The target was DNA polymerase III subunit theta.

Target sequence: MKHNLARLPQEEMDKVNVDLAAAGVAFKERYNMPVIAEAVEREQPEHLRGWFRERLIAHRLASVNLSRLPYEPKVK

Starting minibinder sequence: SEKAIFEFFADKIGKAADRVELVAESTSDKKERRQARDLVRRIRRTMNEHLASDDFKPARKKMNEFFDEIEKFLQ

A model of the two together, with the target as the first chain:
């Protein structure tokens, strides 16, 4: 209510928030912090749960690929 | 590498902070504006400090808190 005029792109904001929640799950999983991905998915708006799953998969893959890449050749 | 993984997630937090700042610019609620500006300042300070120092372990806990704080703020 108090944000209606300031939230003209509401659907875009909702999708970004869902993407952030998925990134948060991937982050917690990467560092072995307690998280249940299905519980977080159920907190998302129903019409955006597919988007959540797609973004979670993407964030997980990015994290795995970055851990395997030798882009930062450290001498030590 | 741990730096690359940390930077990947820090980038997501940074972009989320930009969105919080947009809320601060558009809200008519003085308390919400102050809360948004304070959160953005804390996030940006933390990112600058930890990227410069390569000290990631304490930053992981702060990153987790920022994910939670941003999500609550934008709900």

All structures and binding effects described here were computed, and none was measured.

The first step made the binder swap F9->W, which ranked worse than the starting design. In helix 1, F9 had rested against target A26, F27 and S63, and tryptophan reached the same residues. Nearby, however, binder S1 lost its backbone hydrogen bond to target L66, and binder E2 lost its salt bridge to target R30 and hydrogen bond to target Y31. The larger ring may have displaced the start of the helix, at a cost that new contacts from helix 3 did not repay.

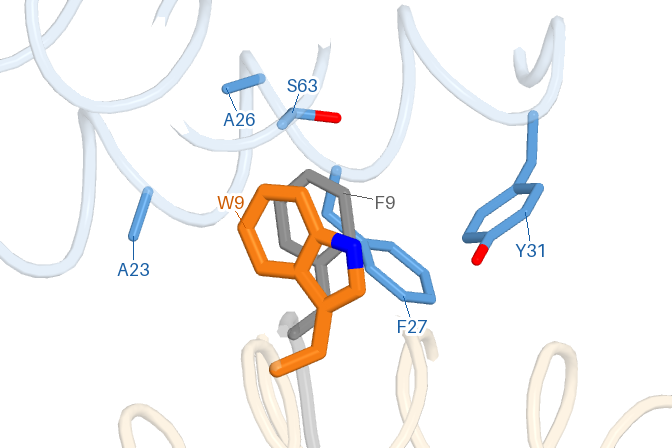
F9->W beside target A23, A26, F27, Y31 and S63, with the old side chain gray, the new one orange and target residues blue. These views use one predicted model apiece and draw its polar contacts as dashes; only those that persist from model to model count as bonds in the text.

Step 2 combined E2->M, K3->Y, F9->Y and Q75->Y, and predicted affinity was far lower. The variant could not be placed reliably on the target. Methionine cannot reproduce the salt bridge from binder E2 to target R30, and tyrosine at position 9 would bring a hydroxyl into a largely nonpolar site, but neither swap could be singled out.

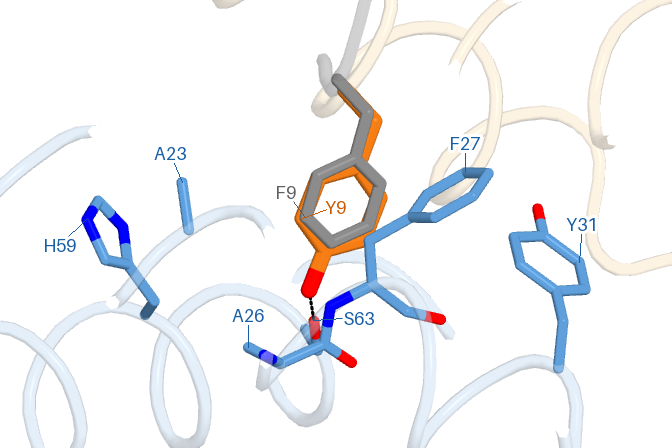
F9->Y near target A23, A26, F27 and S63.

With K3->Q, I5->Y, D68->L and E71->D, step 3 ranked far worse and gave no dependable binding geometry. Binder I5 had fitted among target R30, L66 and S67, where tyrosine might be too bulky. In helix 3, leucine removed the charge that had paired binder D68 with target K28, another possible contributor.

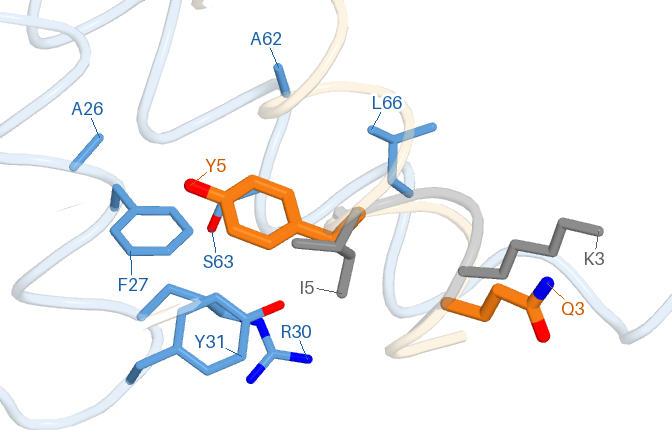
I5->Y and K3->Q with target R30, Y31, S63 and L66.

Step 4 introduced K3->E, R60->K and M63->V, and it ranked far worse. In helix 3 of the incumbent, still the starting design, R60 had lain against target Y31 and M63 against target F27. The shorter, branched valine may have been unable to reach that ring, although the modelled complex was too uncertain to show this.

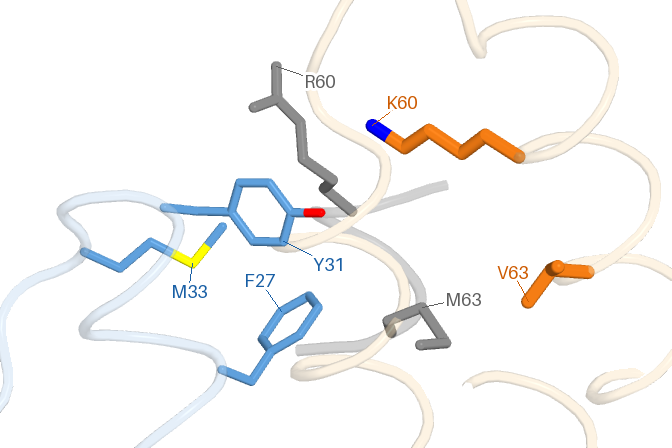
R60->K and M63->V, overlaid on the earlier design's pose, with target F27, Y31 and M33.

The single swap F8->P in step 5 gave a far lower predicted affinity. Binder F8 had covered target A62 and L66, whereas proline reached only the latter. Binder S1 and A4 also lost their hold on target L66, and the salt bridge from binder E2 to target R30 disappeared. Proline lacks a backbone amide hydrogen, so this far into helix 1 it probably distorted the helix as well as removing an aromatic surface.

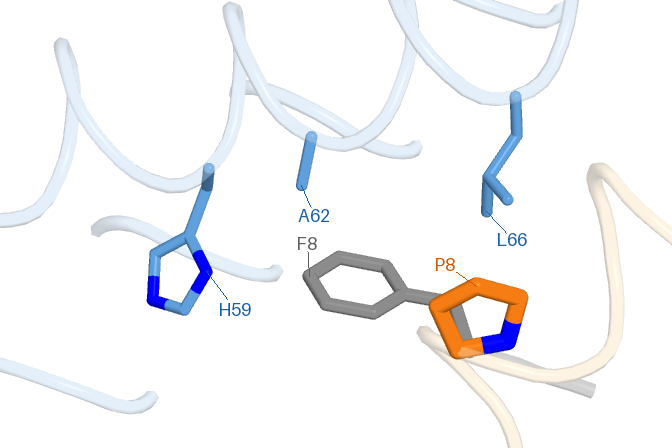
F8->P opposite target H59, A62 and L66.

Step 6 comprised E2->Y, I5->F, S26->A and D29->E. It ranked far worse, with no trustworthy placement on the target. Losing the acid that paired with target R30, or crowding target L66 and S67 with a ring at binder position 5, were plausible but unconfirmed causes.

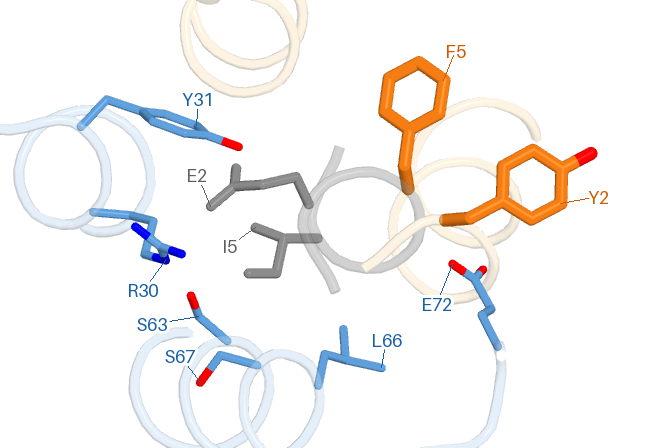
I5->F and E2->Y, superimposed on the earlier design's pose, with target R30, Y31, L66 and S67.

In step 7, F8->Y, R19->N and K57->E together ranked better, and the variant became the incumbent. Binder Y8 kept the contacts with target A62 and L66 while also leaning on target H59 and hydrogen bonding to it. Binder F9 gained contact with target A23. Binder N19 only grazed target V16, which the arginine had contacted, and position 57 stayed off the interface. A ring that retained its packing and added a polar partner was the likeliest benefit, though that swap was never tested alone.

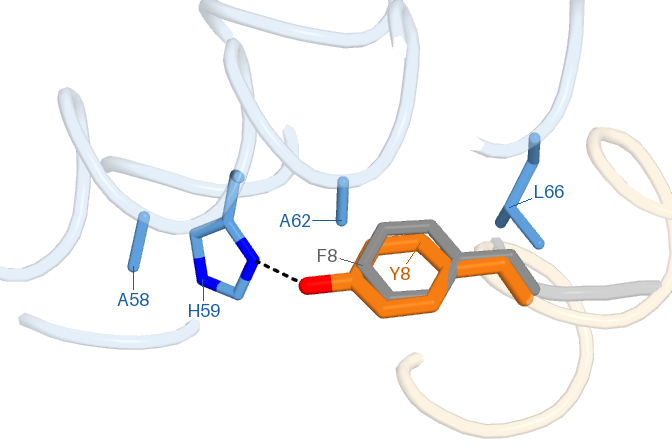
F8->Y with target A58, H59, A62 and L66.

Step 8 applied G14->N, M63->F, E71->N and K72->R. Predicted affinity was higher, and all four swaps were carried forward. Binder F63 met target F27 as methionine had, and binder F6 now engaged target F27 and Y31, suggesting a more complete aromatic cluster. Binder N71 touched target A21 but, unlike the glutamate, not target L20, while positions 14 and 72 made no lasting contact. The gain could not be assigned to any one swap.

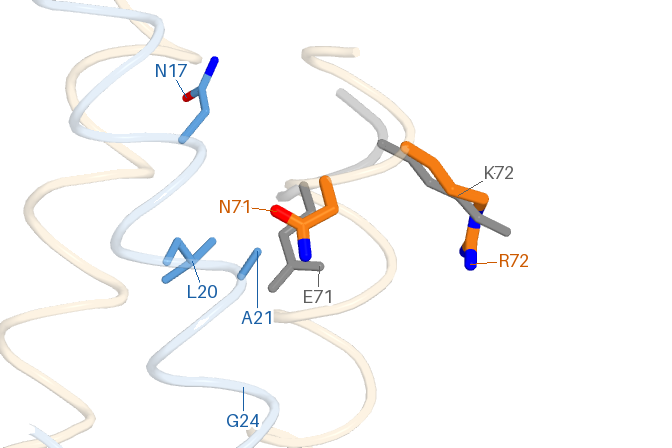
E71->N and K72->R near target N17, L20, A21 and G24.

Q35->E, in step 9, ranked about the same and was not retained. Neither side chain at this helix 2 position made a stable contact with the target, so the added charge apparently mattered little.

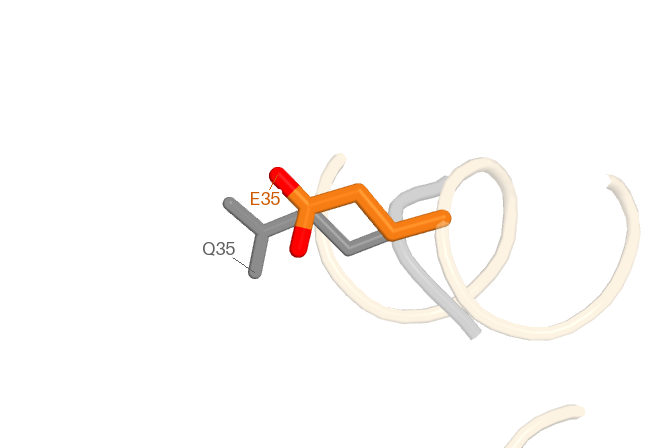
Q35->E, with no target residue close enough to be drawn.

Step 10 joined S1->Q, I13->M and I70->Y, and the design ranked far worse. Binder Q1 lacked the backbone hydrogen bond that serine had made to target L66, and M13 lost the faint contact of isoleucine with target L20. Binder Y70 stayed on target L20 and added a hydrogen bond to target N17, but binder F6 parted from target F27. The losses near the binder's N-terminus may have outweighed the new bond.

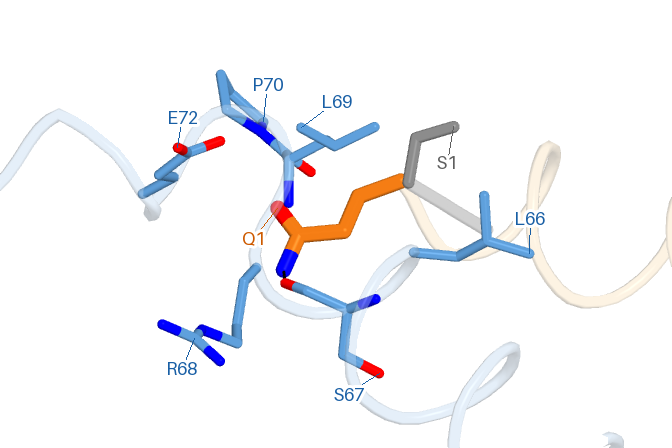
S1->Q alongside target L66, S67, R68 and L69.

For F6->L, F9->L and S26->M in step 11, predicted affinity was far lower. Leucine at binder position 6 held neither target F27 nor Y31. At position 9 it kept target F27 but gave up target A23, A26 and S63. Binder F63 also came away from target F27, and M26 made no stable contact. Leucine is hydrophobic, but it seemed to lack the reach and flat face that this patch favored.

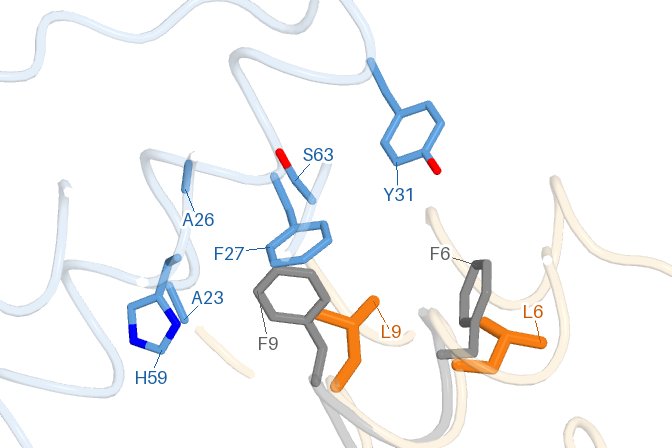
F9->L and F6->L with target A23, A26, F27, Y31 and S63.

Step 12 tested K12->R, V23->I and F67->Y, which ranked worse. Binder R12 no longer sat near the like charge of target R55, but it also lost the lysine's contact with target H59. Binder I23 lost a marginal contact with target M13. Binder Y67 preserved the contacts with target L20, A23, G24 and F27, although its hydroxyl may have been costly to bury there. Binder F6 again separated from target F27.

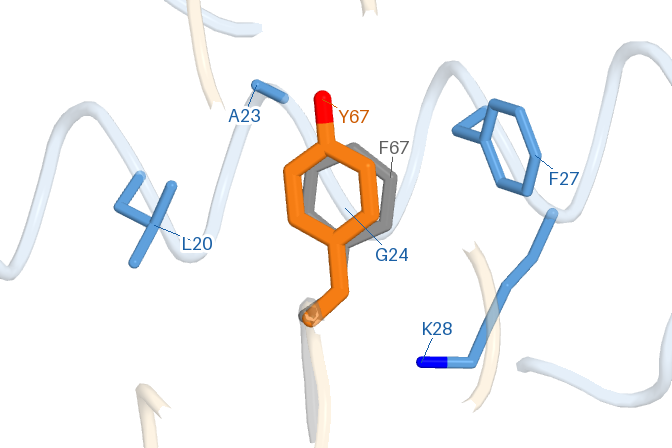
F67->Y against target L20, A23, G24, F27 and K28.

The swaps of step 13, F6->G, A16->Y and F67->Q, ranked far worse. Glycine left only a trace of contact with target Y31 and none with target F27. Binder Q67 stayed on target L20 and hydrogen bonded to its backbone, but vacated target A23, G24 and F27. Binder Y16 extended from target L20 to V16 and D19, hydrogen bonding to the aspartate. These polar gains apparently could not replace the two lost phenyl rings.

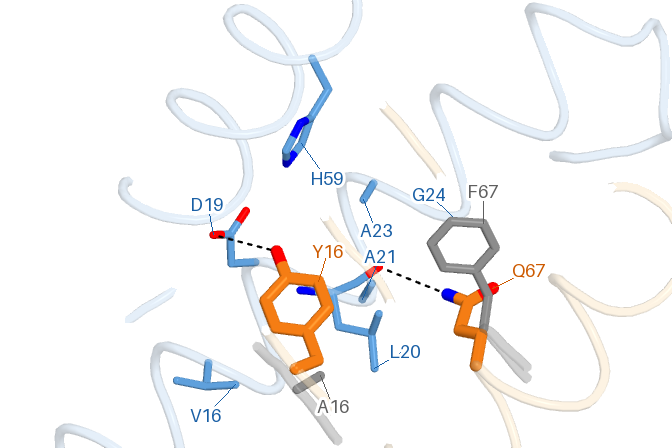
F67->Q and A16->Y with target V16, D19, L20, A23 and G24.

Step 14 made L22->A, S53->G and D54->G, leaving predicted affinity essentially unchanged and the incumbent in place. None of these binder positions held the target steadily before or after, which was consistent with the neutral result.

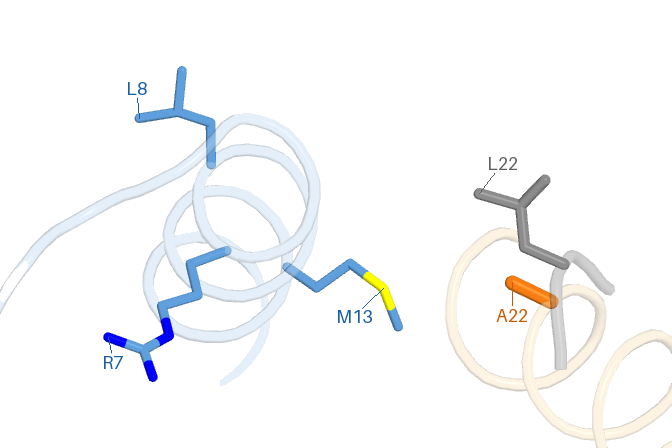
L22->A near target R7, L8 and M13.

In step 15, I5->L, A16->F and L74->Y ranked far worse. Binder position 5 kept target L66 but exchanged target S67 for R30 and S63. The rings at binder positions 16 and 74 met only the existing partners, target L20 and N17 respectively. Meanwhile, binder F6, Y8 and F9 lost contact with target F27, H59 and S63, in that order. Added bulk or altered branching may have shifted helix 1 and its aromatic face.

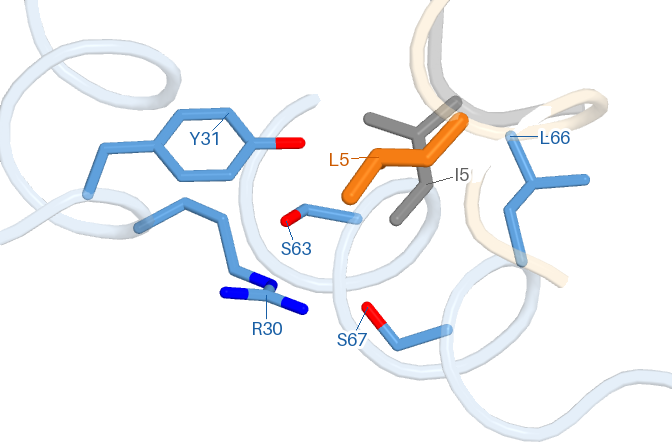
I5->L among target R30, Y31, S63, L66 and S67.

Step 16 brought together F6->W, E25->R, F63->Y and L74->K, and predicted affinity was lower. Despite its larger ring, binder W6 failed to keep the contacts with target F27 and Y31. Binder Y63 and K74 retained their respective partners, target F27 and N17, and R25 stayed off the interface. A poor fit at position 6 was thus a reasonable suspect, though binder F9 also lost target S63.

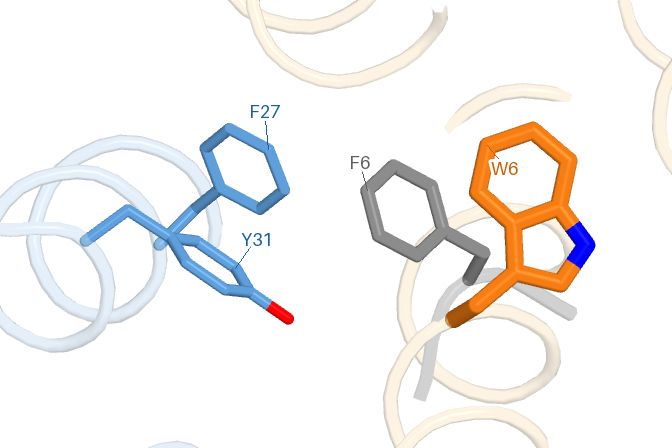
F6->W beside target F27 and Y31.

L39->A alone made up step 17. It ranked better and became the incumbent. This helix 2 position had no persistent target contact with either side chain. Elsewhere, binder N64 regained a hydrogen bond to target K28, while binder E2 lost its salt bridge to target R30 and binder R60 left target F27 and M33. These mixed changes did not explain the gain, which might have reflected a resettling of the binder's helices.

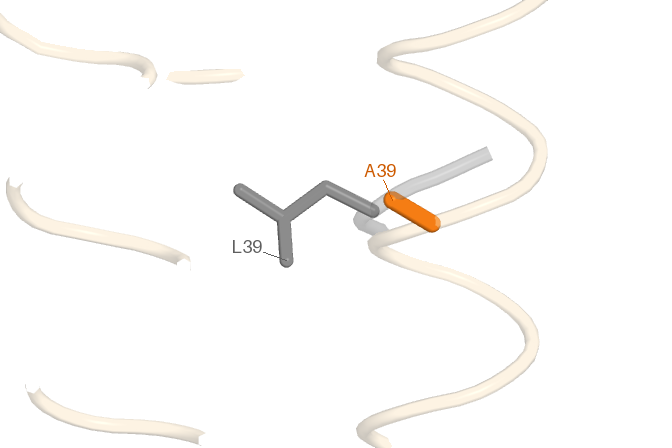
L39->A, with no target residue within drawing distance.

With A4->P in step 18, the design ranked about level with the incumbent, which was kept. Proline touched target L66 as alanine had, although binder S1 lost its backbone hydrogen bond to that residue. Proline is usually easier to accommodate in the first turn of a helix, which may account for the contrast with position 8.

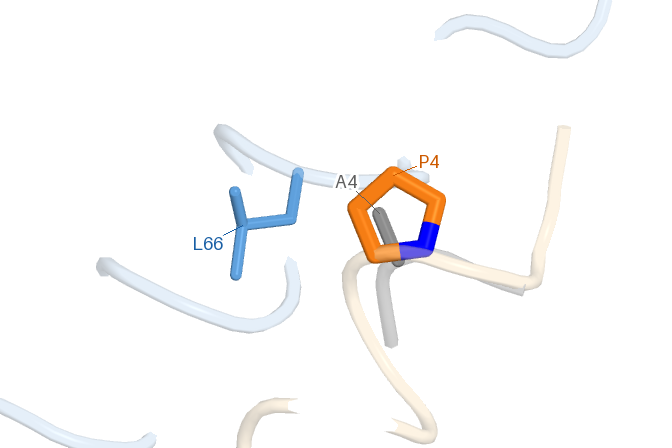
A4->P next to target L66.

Step 19 combined A4->R, I5->T, F6->N and K15->E, and predicted affinity was far lower. Binder R4 reached beyond target L66 to target L69 and Y71. However, binder T5 merely brushed target L66 and S67, and N6 held neither target F27 nor Y31. Binder E15 also placed a negative charge near target D19. Lost hydrophobic packing and added repulsion may both have contributed.

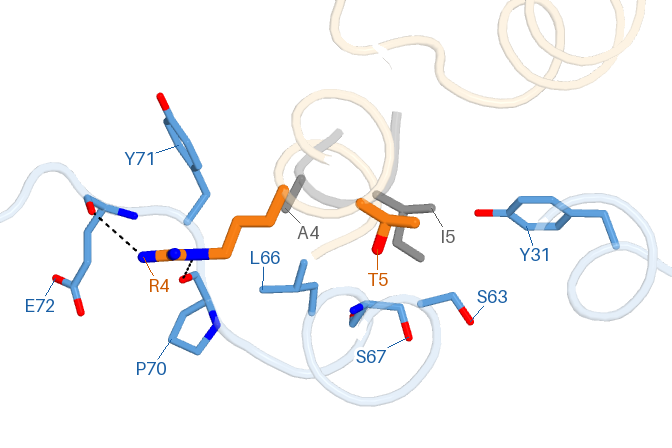
I5->T and A4->R with target Y31, S63, L66, S67 and Y71.

The best design overall was the incumbent from step 17, which ranked far better than the start. It carried F8->Y, G14->N, R19->N, L39->A, K57->E, M63->F, E71->N and K72->R, and its interface was predicted with confidence.

Final minibinder sequence: SEKAIFEYFADKINKAADNVELVAESTSDKKERRQARDAVRRIRRTMNEHLASDDFEPARKKFNEFFDEINRFLQ

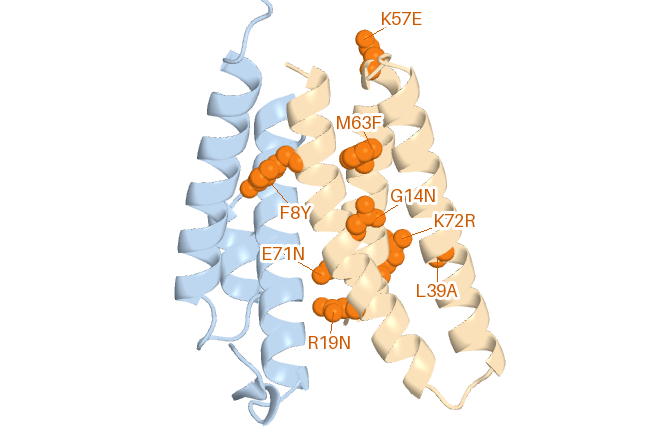
The whole final complex, with the target pale blue, the binder pale orange and side chains that differ from the start as orange spheres.

The predictions favored a binder that used helices 1 and 3 to surround target F27 with phenylalanines, at positions 6, 9, 63 and 67. Binder F6 also covered target Y31, F9 lay over target A23 and A26, and F67 spanned target L20, A23 and G24. Every variant that replaced one of these phenylalanines ranked worse, whether the substitute was larger, smaller or more polar, although only F9->W was tested alone. Around target L66, the preferred arrangement was a compact residue at binder position 4, isoleucine at 5 and tyrosine at 8, the last also hydrogen bonding to target H59. Binder A16 and I70 supplied modestly sized nonpolar side chains against target L20. Polar contacts lined the rim, linking the backbone of binder S1 to target L66 and L69, binder E2 to target Y31, and binder N64 and D68 to target K28.

The predictions disfavored proline well inside helix 1. On the weaker evidence of combined swaps, they also disfavored aromatic rings at binder positions 5, 16 and 70, removal of the acids at 2 and 68, and a negative charge close to target D19. Positions off the interface were often tolerant, and one offered a gain, but new hydrogen bonds did not raise predicted affinity in any variant that gave up aromatic packing around target F27.